Interviewer: The target is the flagellar protein FliJ from Nocardioidaceae: MSGLEAVARVRRVREEDSRYGLLMAEREVNRAGEQVARLDRQLTSHGTTTVSSAGELVQLRQGLLALGELLQQAREDLESAQNVSLSARAHWQADRTRLRSIEMLQERRRDEARAERARAEARSQDEVATQLWLRTRTTGPVAS

The starting minibinder is: MSVKEELQEYLEKIRNSKTAEEAMKHARESMEYVKKVMEEEKGMTPERRETLKQIYLRNEDMEELLKRDPDVNSYAFKIYIKFIGQGIKLLN

Backbone model:
Amino acid sequence: MSGLEAVARVRRVREEDSRYGLLMAEREVNRAGEQVARLDRQLTSHGTTTVSSAGELVQLRQGLLALGELLQQAREDLESAQNVSLSARAHWQADRTRLRSIEMLQERRRDEARAERARAEARSQDEVATQLWLRTRTTGPVAS
Amino acid sequence: MSVKEELQEYLEKIRNSKTAEEAMKHARESMEYVKKVMEEEKGMTPERRETLKQIYLRNEDMEELLKRDPDVNSYAFKIYIKFIGQGIKLLN
């Protein structure tokens, strides 16, 4: 196995690993965003609740305070997940660039091999044409 | 020892695992512990229940990652360690 193919294999594995990490980070951003949205809706619903007694008012106020604390924590989780996702994307982009550079080198070597075969084919065709031309010069002898 | 402290202890075992098999074992133990807590705890708030579910799912996803790529030094594995830790931090 050539050193080029070995490096390409390692870089492909690393690119796949970082790509998977990015996909998982994006899933976690979505989950955290859904939790923020859910808590936000609960807080809004409590904010429009009509109360008819002092006991209901106390319960509503306590619920609003608890929801506010949970919402702030959920927003911090979302922000943290977003920061992880940004880092994961940068990490994946670096691995993808490294992989692409080796893939471009592999492609260039394949193109060079193809061009060399084309040149060899052209030389062979020239040799055949030359031999044919020489035969027409040497194949017209007088009767023997 | 609190649920939070127990889950952090499992996470430390996962973080310090030298093989994928060891890490998956501890992830499974953590998942079984979460399941036990959710089955036995009375009066669990919806938010605490959701946080515990997310911790369970993150451990499950990490186990699936390790089955596919048994490398405890991979970037993806480190991402899952971080998210499990964040979930535990949010547990009230």
């Amino acid at each position: 196995m050539s050193g080029l193919e070995a490096v390409a294999r390692v870089r492909r594995v690393r690119e796949e690993d970082s790509r998977y990490g990015l996909l998982m980070a994006e899933r976690e951003v979505n989950r955290a965003g859904e939790q923020v949205a859910r808590l936000d809706r609960q807080l809004t619903s409590h904010g429009t609740t009509t109360v008819s007694s002092a006991g209901e008012l106390v319960q509503l106020r306590q619920g609003l305070l608890a929801l506010g604390e949970l919402l702030q924590q959920a927003r911090e989780d979302l922000e943290s997940a977003q920061n992880v996702s940004l880092s994961a994307r940068a990490h994946w982009q670096a691995d993808r660039t490294r992989l692409r550079s080796i893939e471009m080198l592999q492609e260039r070597r394949r193109d060079e091999a193809r061009a060399e075969r084309a040149r060899a084919e052209a030389r062979s065709q020239d040799e055949v044409a030359t031999q044919l031309w020489l035969r027409t010069r040497t194949t017209g002898p007088v009767a023997s | 020892m609190s649920v939070k402290e127990e889950l952090q202890e499992y996470l430390e075992k996962i973080r310090n695992s030298k093989t994928a098999e060891e890490a998956m074992k501890h992830a499974r133990e953590s998942m079984e512990y979460v399941k036990k807590v959710m089955e036995e705890e009375k009066g669990m708030t919806p938010e605490r229940r959701e946080t515990l579910k997310q911790i369970y799912l993150r451990n499950e996803d990490m186990e699936e990652l390790l089955k596919r790529d048994p490398d405890v030094n991979s970037y993806a594995f480190k991402i899952y360690i971080k998210f499990i830790g964040q979930g535990i931090k949010l547990l009230n």

Designer: All structures and binding effects here are model predictions, so experiments might show something different.

Interviewer: Which better describes the binder variant p.Asp61Ser/p.Ala76Gly: stronger than the starting design, or weaker?

Designer: Weaker, by prediction. In helix 3, binder Asp61 forms salt bridges with target Arg27 and Arg31; in helix 4, Ala76 hydrogen-bonds through its backbone to target Asp17. The variant has no reliable placement. Serine removes the charge and glycine may loosen the helix, so either could be responsible. The starting design remains the parent, the best so far.

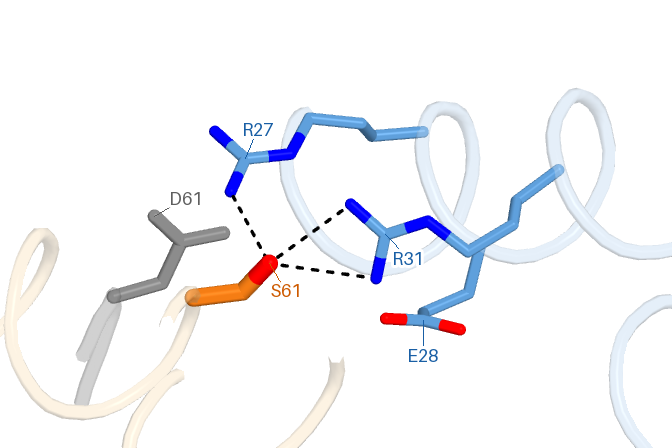
Binder swap p.Asp61Ser beside target Arg27, Glu28 and Arg31, with the old side chain gray, the new one orange and target residues blue. Only one of the repeated predictions is pictured each time, with dashes for its possible hydrogen bonds; the description keeps to bonds found in a majority of the models.

Interviewer: Classify p.Glu47Trp/p.Tyr75Lys/p.Gln86Lys: affinity-enhancing, affinity-reducing or neutral?

Designer: Predicted to be affinity-reducing, so the parent stays. Binder Glu47 rests on target Leu70, and Gln86 hydrogen-bonds to target Ser80. Binder Tyr75 lies against target Ser18, Ala88 and His91, with a backbone bond to target Asp17. The variant's docking is uncertain. Lysine may replace that aromatic surface poorly, but the swaps can't be separated.

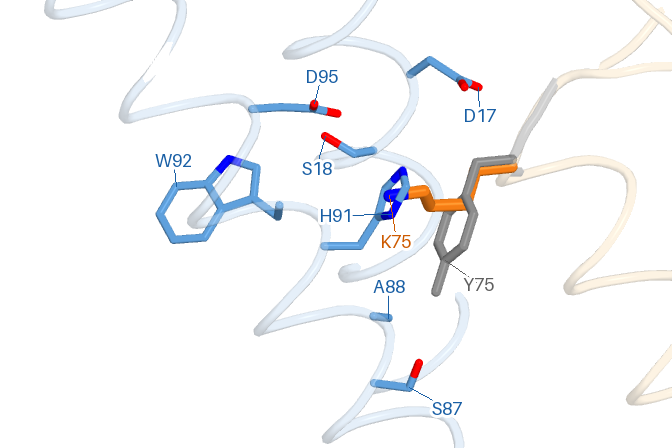
Swap p.Tyr75Lys, overlaid on the parent's pose, near target Asp17, Ser18, Ala88 and His91.

Interviewer: Is p.Leu57Phe worth it?

Designer: Probably not; binding is predicted to fall, and the parent stands. Binder Leu57, in helix 3, only grazes target Arg31, and phenylalanine leaves no dependable pose. The larger, rigid ring may not fit, though such a faint contact explains little.

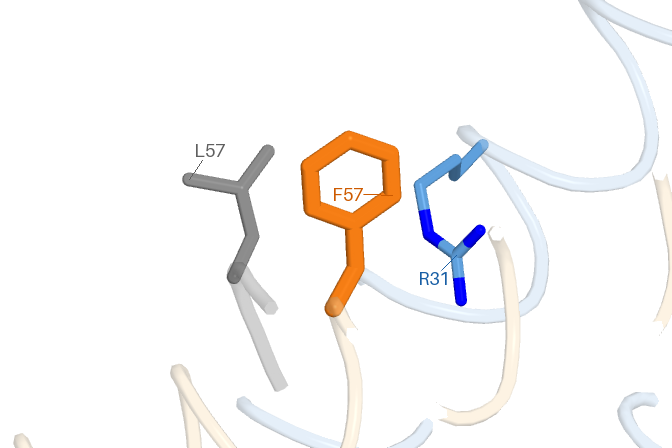
Swap p.Leu57Phe beside target Arg31.

Interviewer: Evaluate p.Pro70Tyr: better binder, worse or equivalent?

Designer: Better, as modelled, and it becomes the parent. Neither residue at this binder loop position touches the target consistently. Elsewhere, binder Arg58 gains a salt bridge with target Asp77, and binder Asp69 no longer sits close to the similarly charged target Asp17. Removing proline's backbone constraint may let the binder settle differently.

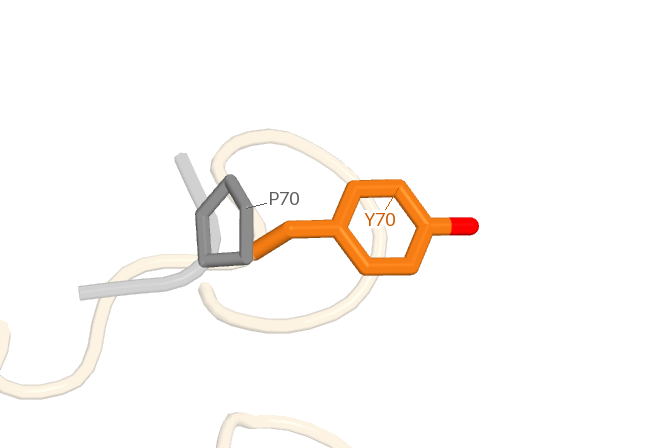
Swap p.Pro70Tyr, with no target residue close enough to draw.

Interviewer: Does p.Arg68Lys make a stronger binder or a weaker one?

Designer: Neither; predicted binding is about the same, so arginine stays. At the end of binder helix 3, both long, positive side chains lie against target Tyr20 and hydrogen-bond to it. Binder Tyr70 also reaches that ring in the variant, without evident benefit.

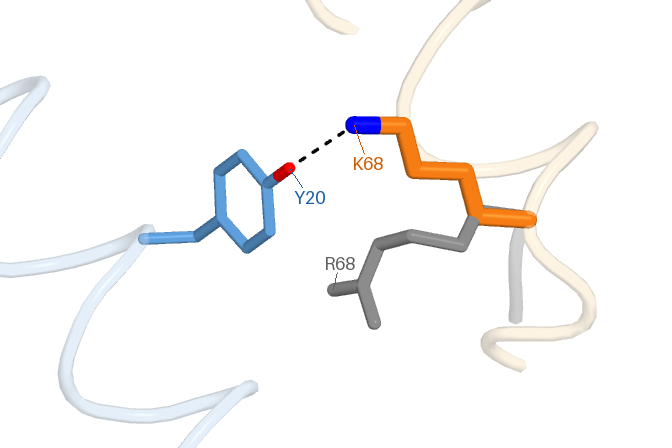
Swap p.Arg68Lys beside target Tyr20, with the parent overlaid on the new pose.

Interviewer: How would you classify p.Glu50Met?

Designer: As affinity-enhancing in the model, and it carries forward. Binder Glu50, in helix 3, hardly reaches target Gln35. Methionine nestles against target Gln35, Leu70, Gln73 and Ala74, a patch that probably suits a flexible hydrophobic chain better than a charge. Binder Gln54 also gains a hydrogen bond to target Asp77, and binder Arg58 leans on target Glu28.

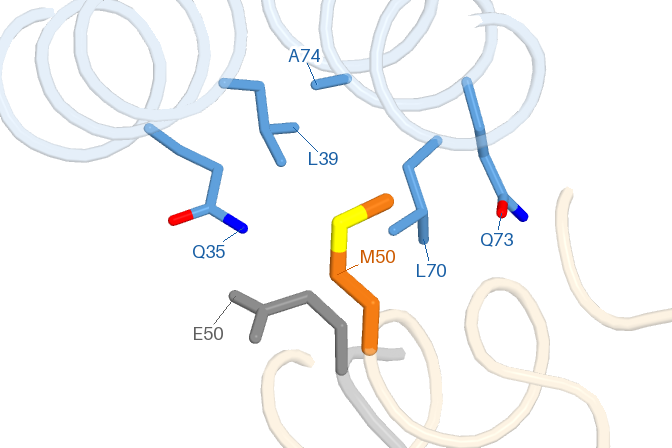
Swap p.Glu50Met among target Gln35, Leu39, Leu70, Gln73 and Ala74.

Interviewer: I'm thinking about p.Ala76Leu. Worth it?

Designer: Probably not; weaker binding is expected, so alanine stays. Leucine keeps the backbone bond to target Asp17 and adds contact with target Tyr20 and Met24. However, binder Leu65 and Arg68 lose their packing against that tyrosine, and binder Arg58 against target Glu28. The extra bulk seems to displace useful neighbours.

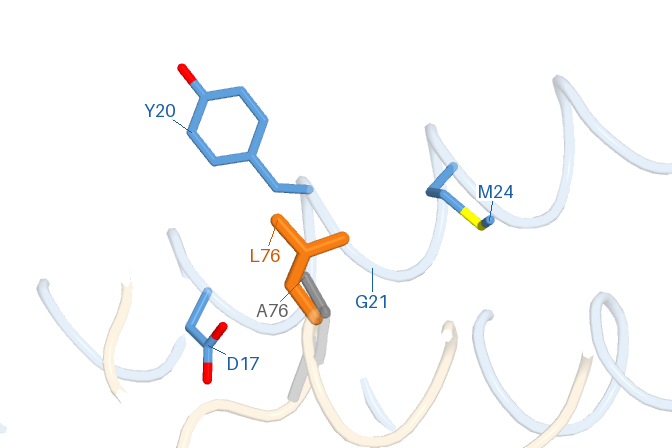
Swap p.Ala76Leu near target Asp17, Tyr20, Gly21 and Met24.

Interviewer: Is p.Arg68Phe/p.Ile79Arg better, worse or equivalent?

Designer: Far worse by prediction, leaving the parent in place. Binder Arg68 hydrogen-bonds to target Tyr20, while Ile79, in helix 4, sits against target Val84. The variant finds no convincing pose. Phenylalanine's side chain cannot make that bond, and arginine brings charge to a nonpolar contact; either or both could matter.

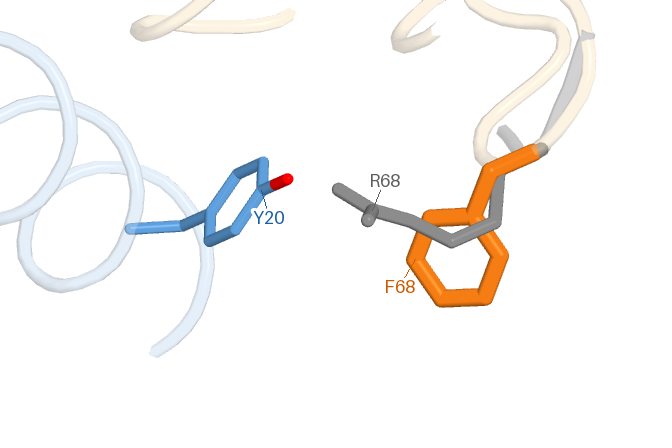
Swap p.Arg68Phe, overlaid on the parent's pose, beside target Tyr20.

Interviewer: Which describes p.Glu47Lys, stronger or weaker?

Designer: Stronger, the model predicts, making it the new parent. Binder Glu47, early in helix 3, touches target Leu70 but lies near the negative target Glu69. Lysine rests against target Gln73 and plausibly relieves that repulsion. Binder Tyr80 also gains a hydrogen bond to target Arg27, although binder Leu90 loses a backbone bond to target Gln73.

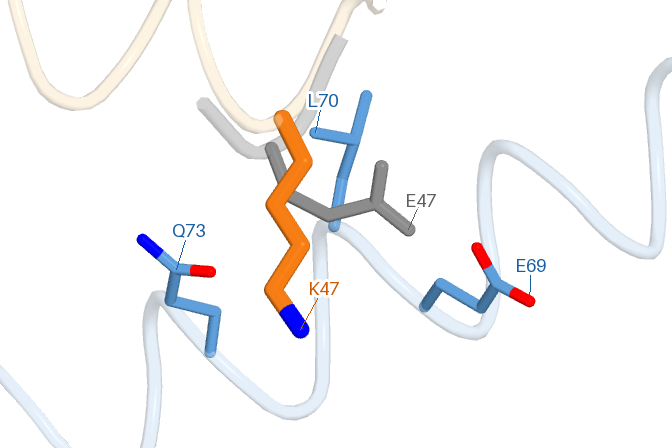
Swap p.Glu47Lys near target Glu69, Leu70 and Gln73.

Interviewer: Classify p.Asp69Arg.

Designer: Neutral for predicted affinity, so it isn't kept. In the binder's loop, aspartate merely brushes target Tyr20, whereas arginine lies against it. Even with the charge reversed, that added contact makes no clear difference.

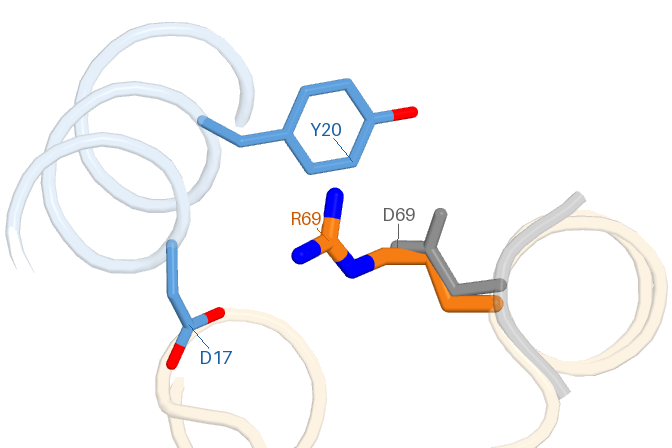
Swap p.Asp69Arg near target Asp17 and Tyr20.

Interviewer: Would p.Gln54Asn/p.Phe83Leu be worthwhile?

Designer: Probably, yes. A gain in binding is predicted, and both carry forward. Shortening binder residue 54 trades a hydrogen bond to target Asp77 for bonds to target Arg31 and Gln35. In helix 4, Leu83 keeps phenylalanine's contacts with target Glu28, Ala81 and Val84, while binder Ile79 takes over target Ala25. Smaller side chains may let the helices seat better, but neither swap can be credited alone.

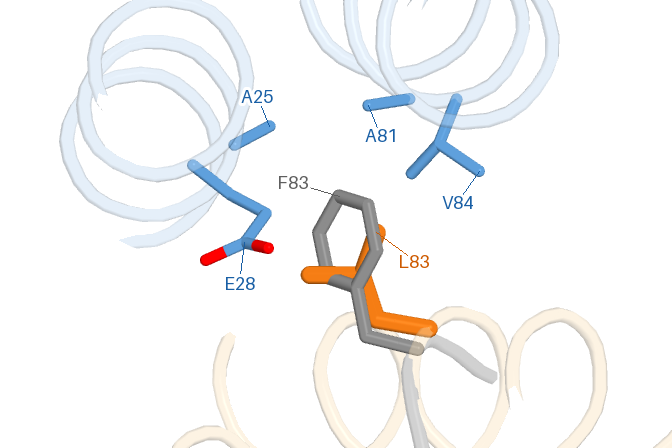
Swap p.Phe83Leu among target Ala25, Glu28, Ala81 and Val84.

Interviewer: Evaluate p.Arg58His.

Designer: A far worse binder in the prediction, so arginine remains. From helix 3, binder Arg58 forms salt bridges with target Glu28 and Asp77. Histidine, shorter and mostly uncharged, touches and hydrogen-bonds to that glutamate but makes neither bridge. Binder Asn54 also loses its bond to target Gln35. Both reach and positive charge appear important here.

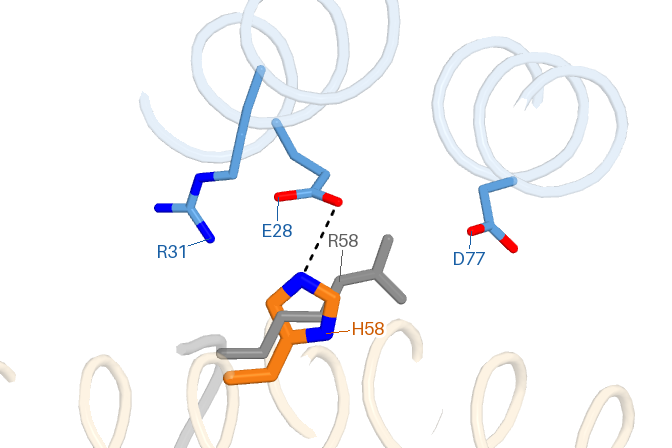
Swap p.Arg58His near target Glu28, Arg31 and Asp77.

Interviewer: Is p.Ile79Val stronger than the parent, or weaker?

Designer: Neither; it is expected to bind about equally, and isoleucine stays. Both binder residues cover target Gly21 and Ala25, though the shorter valine misses target Val84. A slightly smaller hydrophobic group seems tolerable.

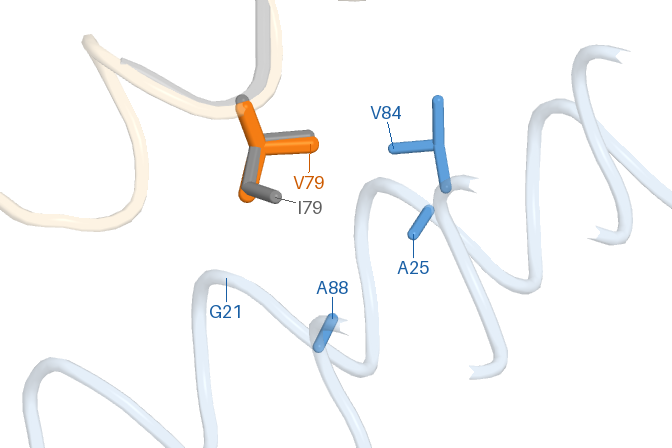
Swap p.Ile79Val near target Gly21, Ala25, Val84 and Ala88.

Interviewer: How do you classify p.Leu7Ala/p.Glu32Ala/p.Tyr80Ala?

Designer: Affinity-enhancing, as computed, and all three join the parent. Binder positions 7 and 32, in helices 1 and 2, have no lasting target contact before or after. Binder Ala80 still touches target Met24, as tyrosine does. Meanwhile, binder Glu64 gains a salt bridge with target Arg27, Leu65 reaches target Met24, and Leu57 meets target Arg31. Removing the ring may let helix 3 approach, though the distant swaps could contribute.

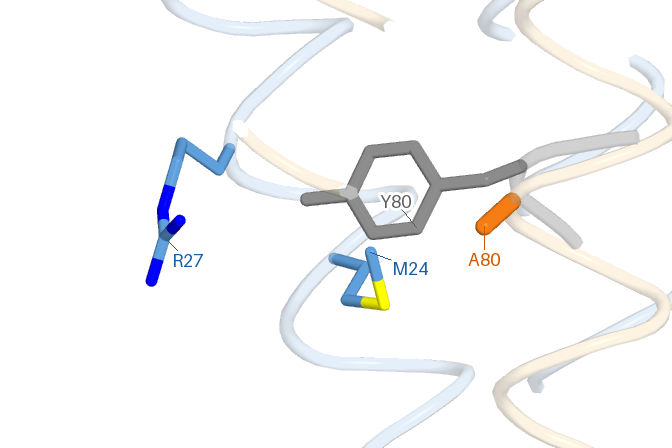
Swap p.Tyr80Ala beside target Met24 and Arg27.

Interviewer: What about p.Asn54Tyr/p.Tyr70Ala/p.Ile79Ser? Worth it?

Designer: No; binding is predicted to fall steeply, and the parent is retained. Binder Asn54 hydrogen-bonds to target Gln35, Tyr70 now covers target Asp17 and Tyr20, and Ile79 meets target Gly21 and Val84. The variant cannot be placed reliably. Crowding at 54 and lost packing at 70 and 79 are all plausible causes.

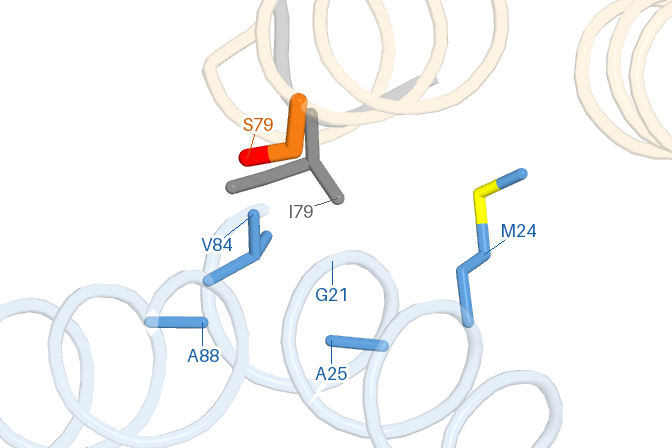
Swap p.Ile79Ser, overlaid on the parent's pose, near target Gly21, Met24, Ala25, Val84 and Ala88.

Interviewer: Evaluate p.Ala76Trp/p.Gln86Trp.

Designer: Worse, by prediction, so neither is kept. Binder Trp86 touches target Ser80 just as glutamine does. Trp76 keeps alanine's contacts and adds target Met24, but binder Leu65 and Arg68 come away from target Tyr20, and binder Glu64 loses its bridge to target Arg27. The resemblance to p.Ala76Leu suggests crowding at 76, though Trp86 may share the blame.

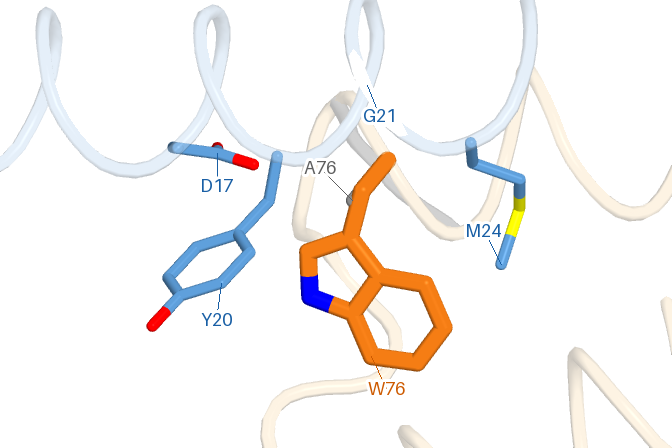
Swap p.Ala76Trp near target Asp17, Tyr20, Gly21 and Met24.

Interviewer: Which design is best overall?

Designer: The one carrying p.Leu7Ala/p.Glu32Ala/p.Glu47Lys/p.Glu50Met/p.Gln54Asn/p.Pro70Tyr/p.Tyr80Ala/p.Phe83Leu. It is predicted to bind far better than the start, with a confidently modelled interface.

Its sequence is: MSVKEEAQEYLEKIRNSKTAEEAMKHARESMAYVKKVMEEEKGMTPKRRMTLKNIYLRNEDMEELLKRDYDVNSYAFKIAIKLIGQGIKLLN

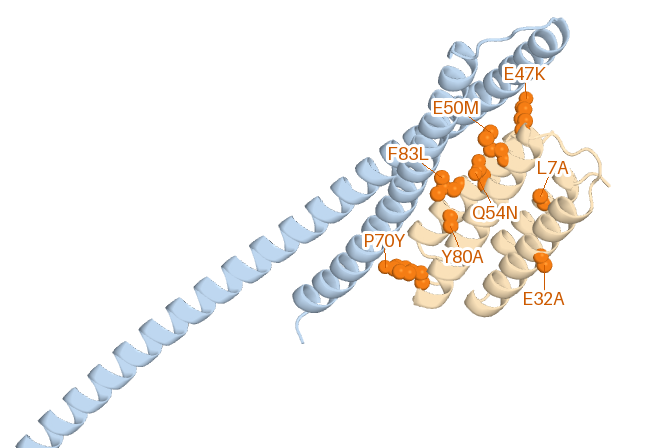
The final complex, with the target pale blue, the binder pale orange and side chains that differ from the start as orange spheres.

Interviewer: What does this target want from a binder?

Designer: The predictions favor an interface carried by binder helices 3 and 4. Helix 3 offers complementary charges: Arg58 for target Glu28 and Asp77, Asp61 for target Arg27 and Arg31, and Glu64 for target Arg27. Near its start, they favor lysine at 47 and hydrophobic methionine at 50, with a compact hydrogen-bonding asparagine at 54 in the best design.

Around target Tyr20, they favor arginine or lysine at binder position 68, tyrosine over proline at 70, and a small alanine at 76. Along helix 4, the best design pairs aromatic Tyr75 with nonpolar Ile79, Ala80 and Leu83, although valine also serves at 79.

They argue against extra bulk at binder positions 57 and 76, losing the long positive side chain at 58 and, less certainly, polar residues at 79. An added contact is a poor trade when it displaces the contacts around it.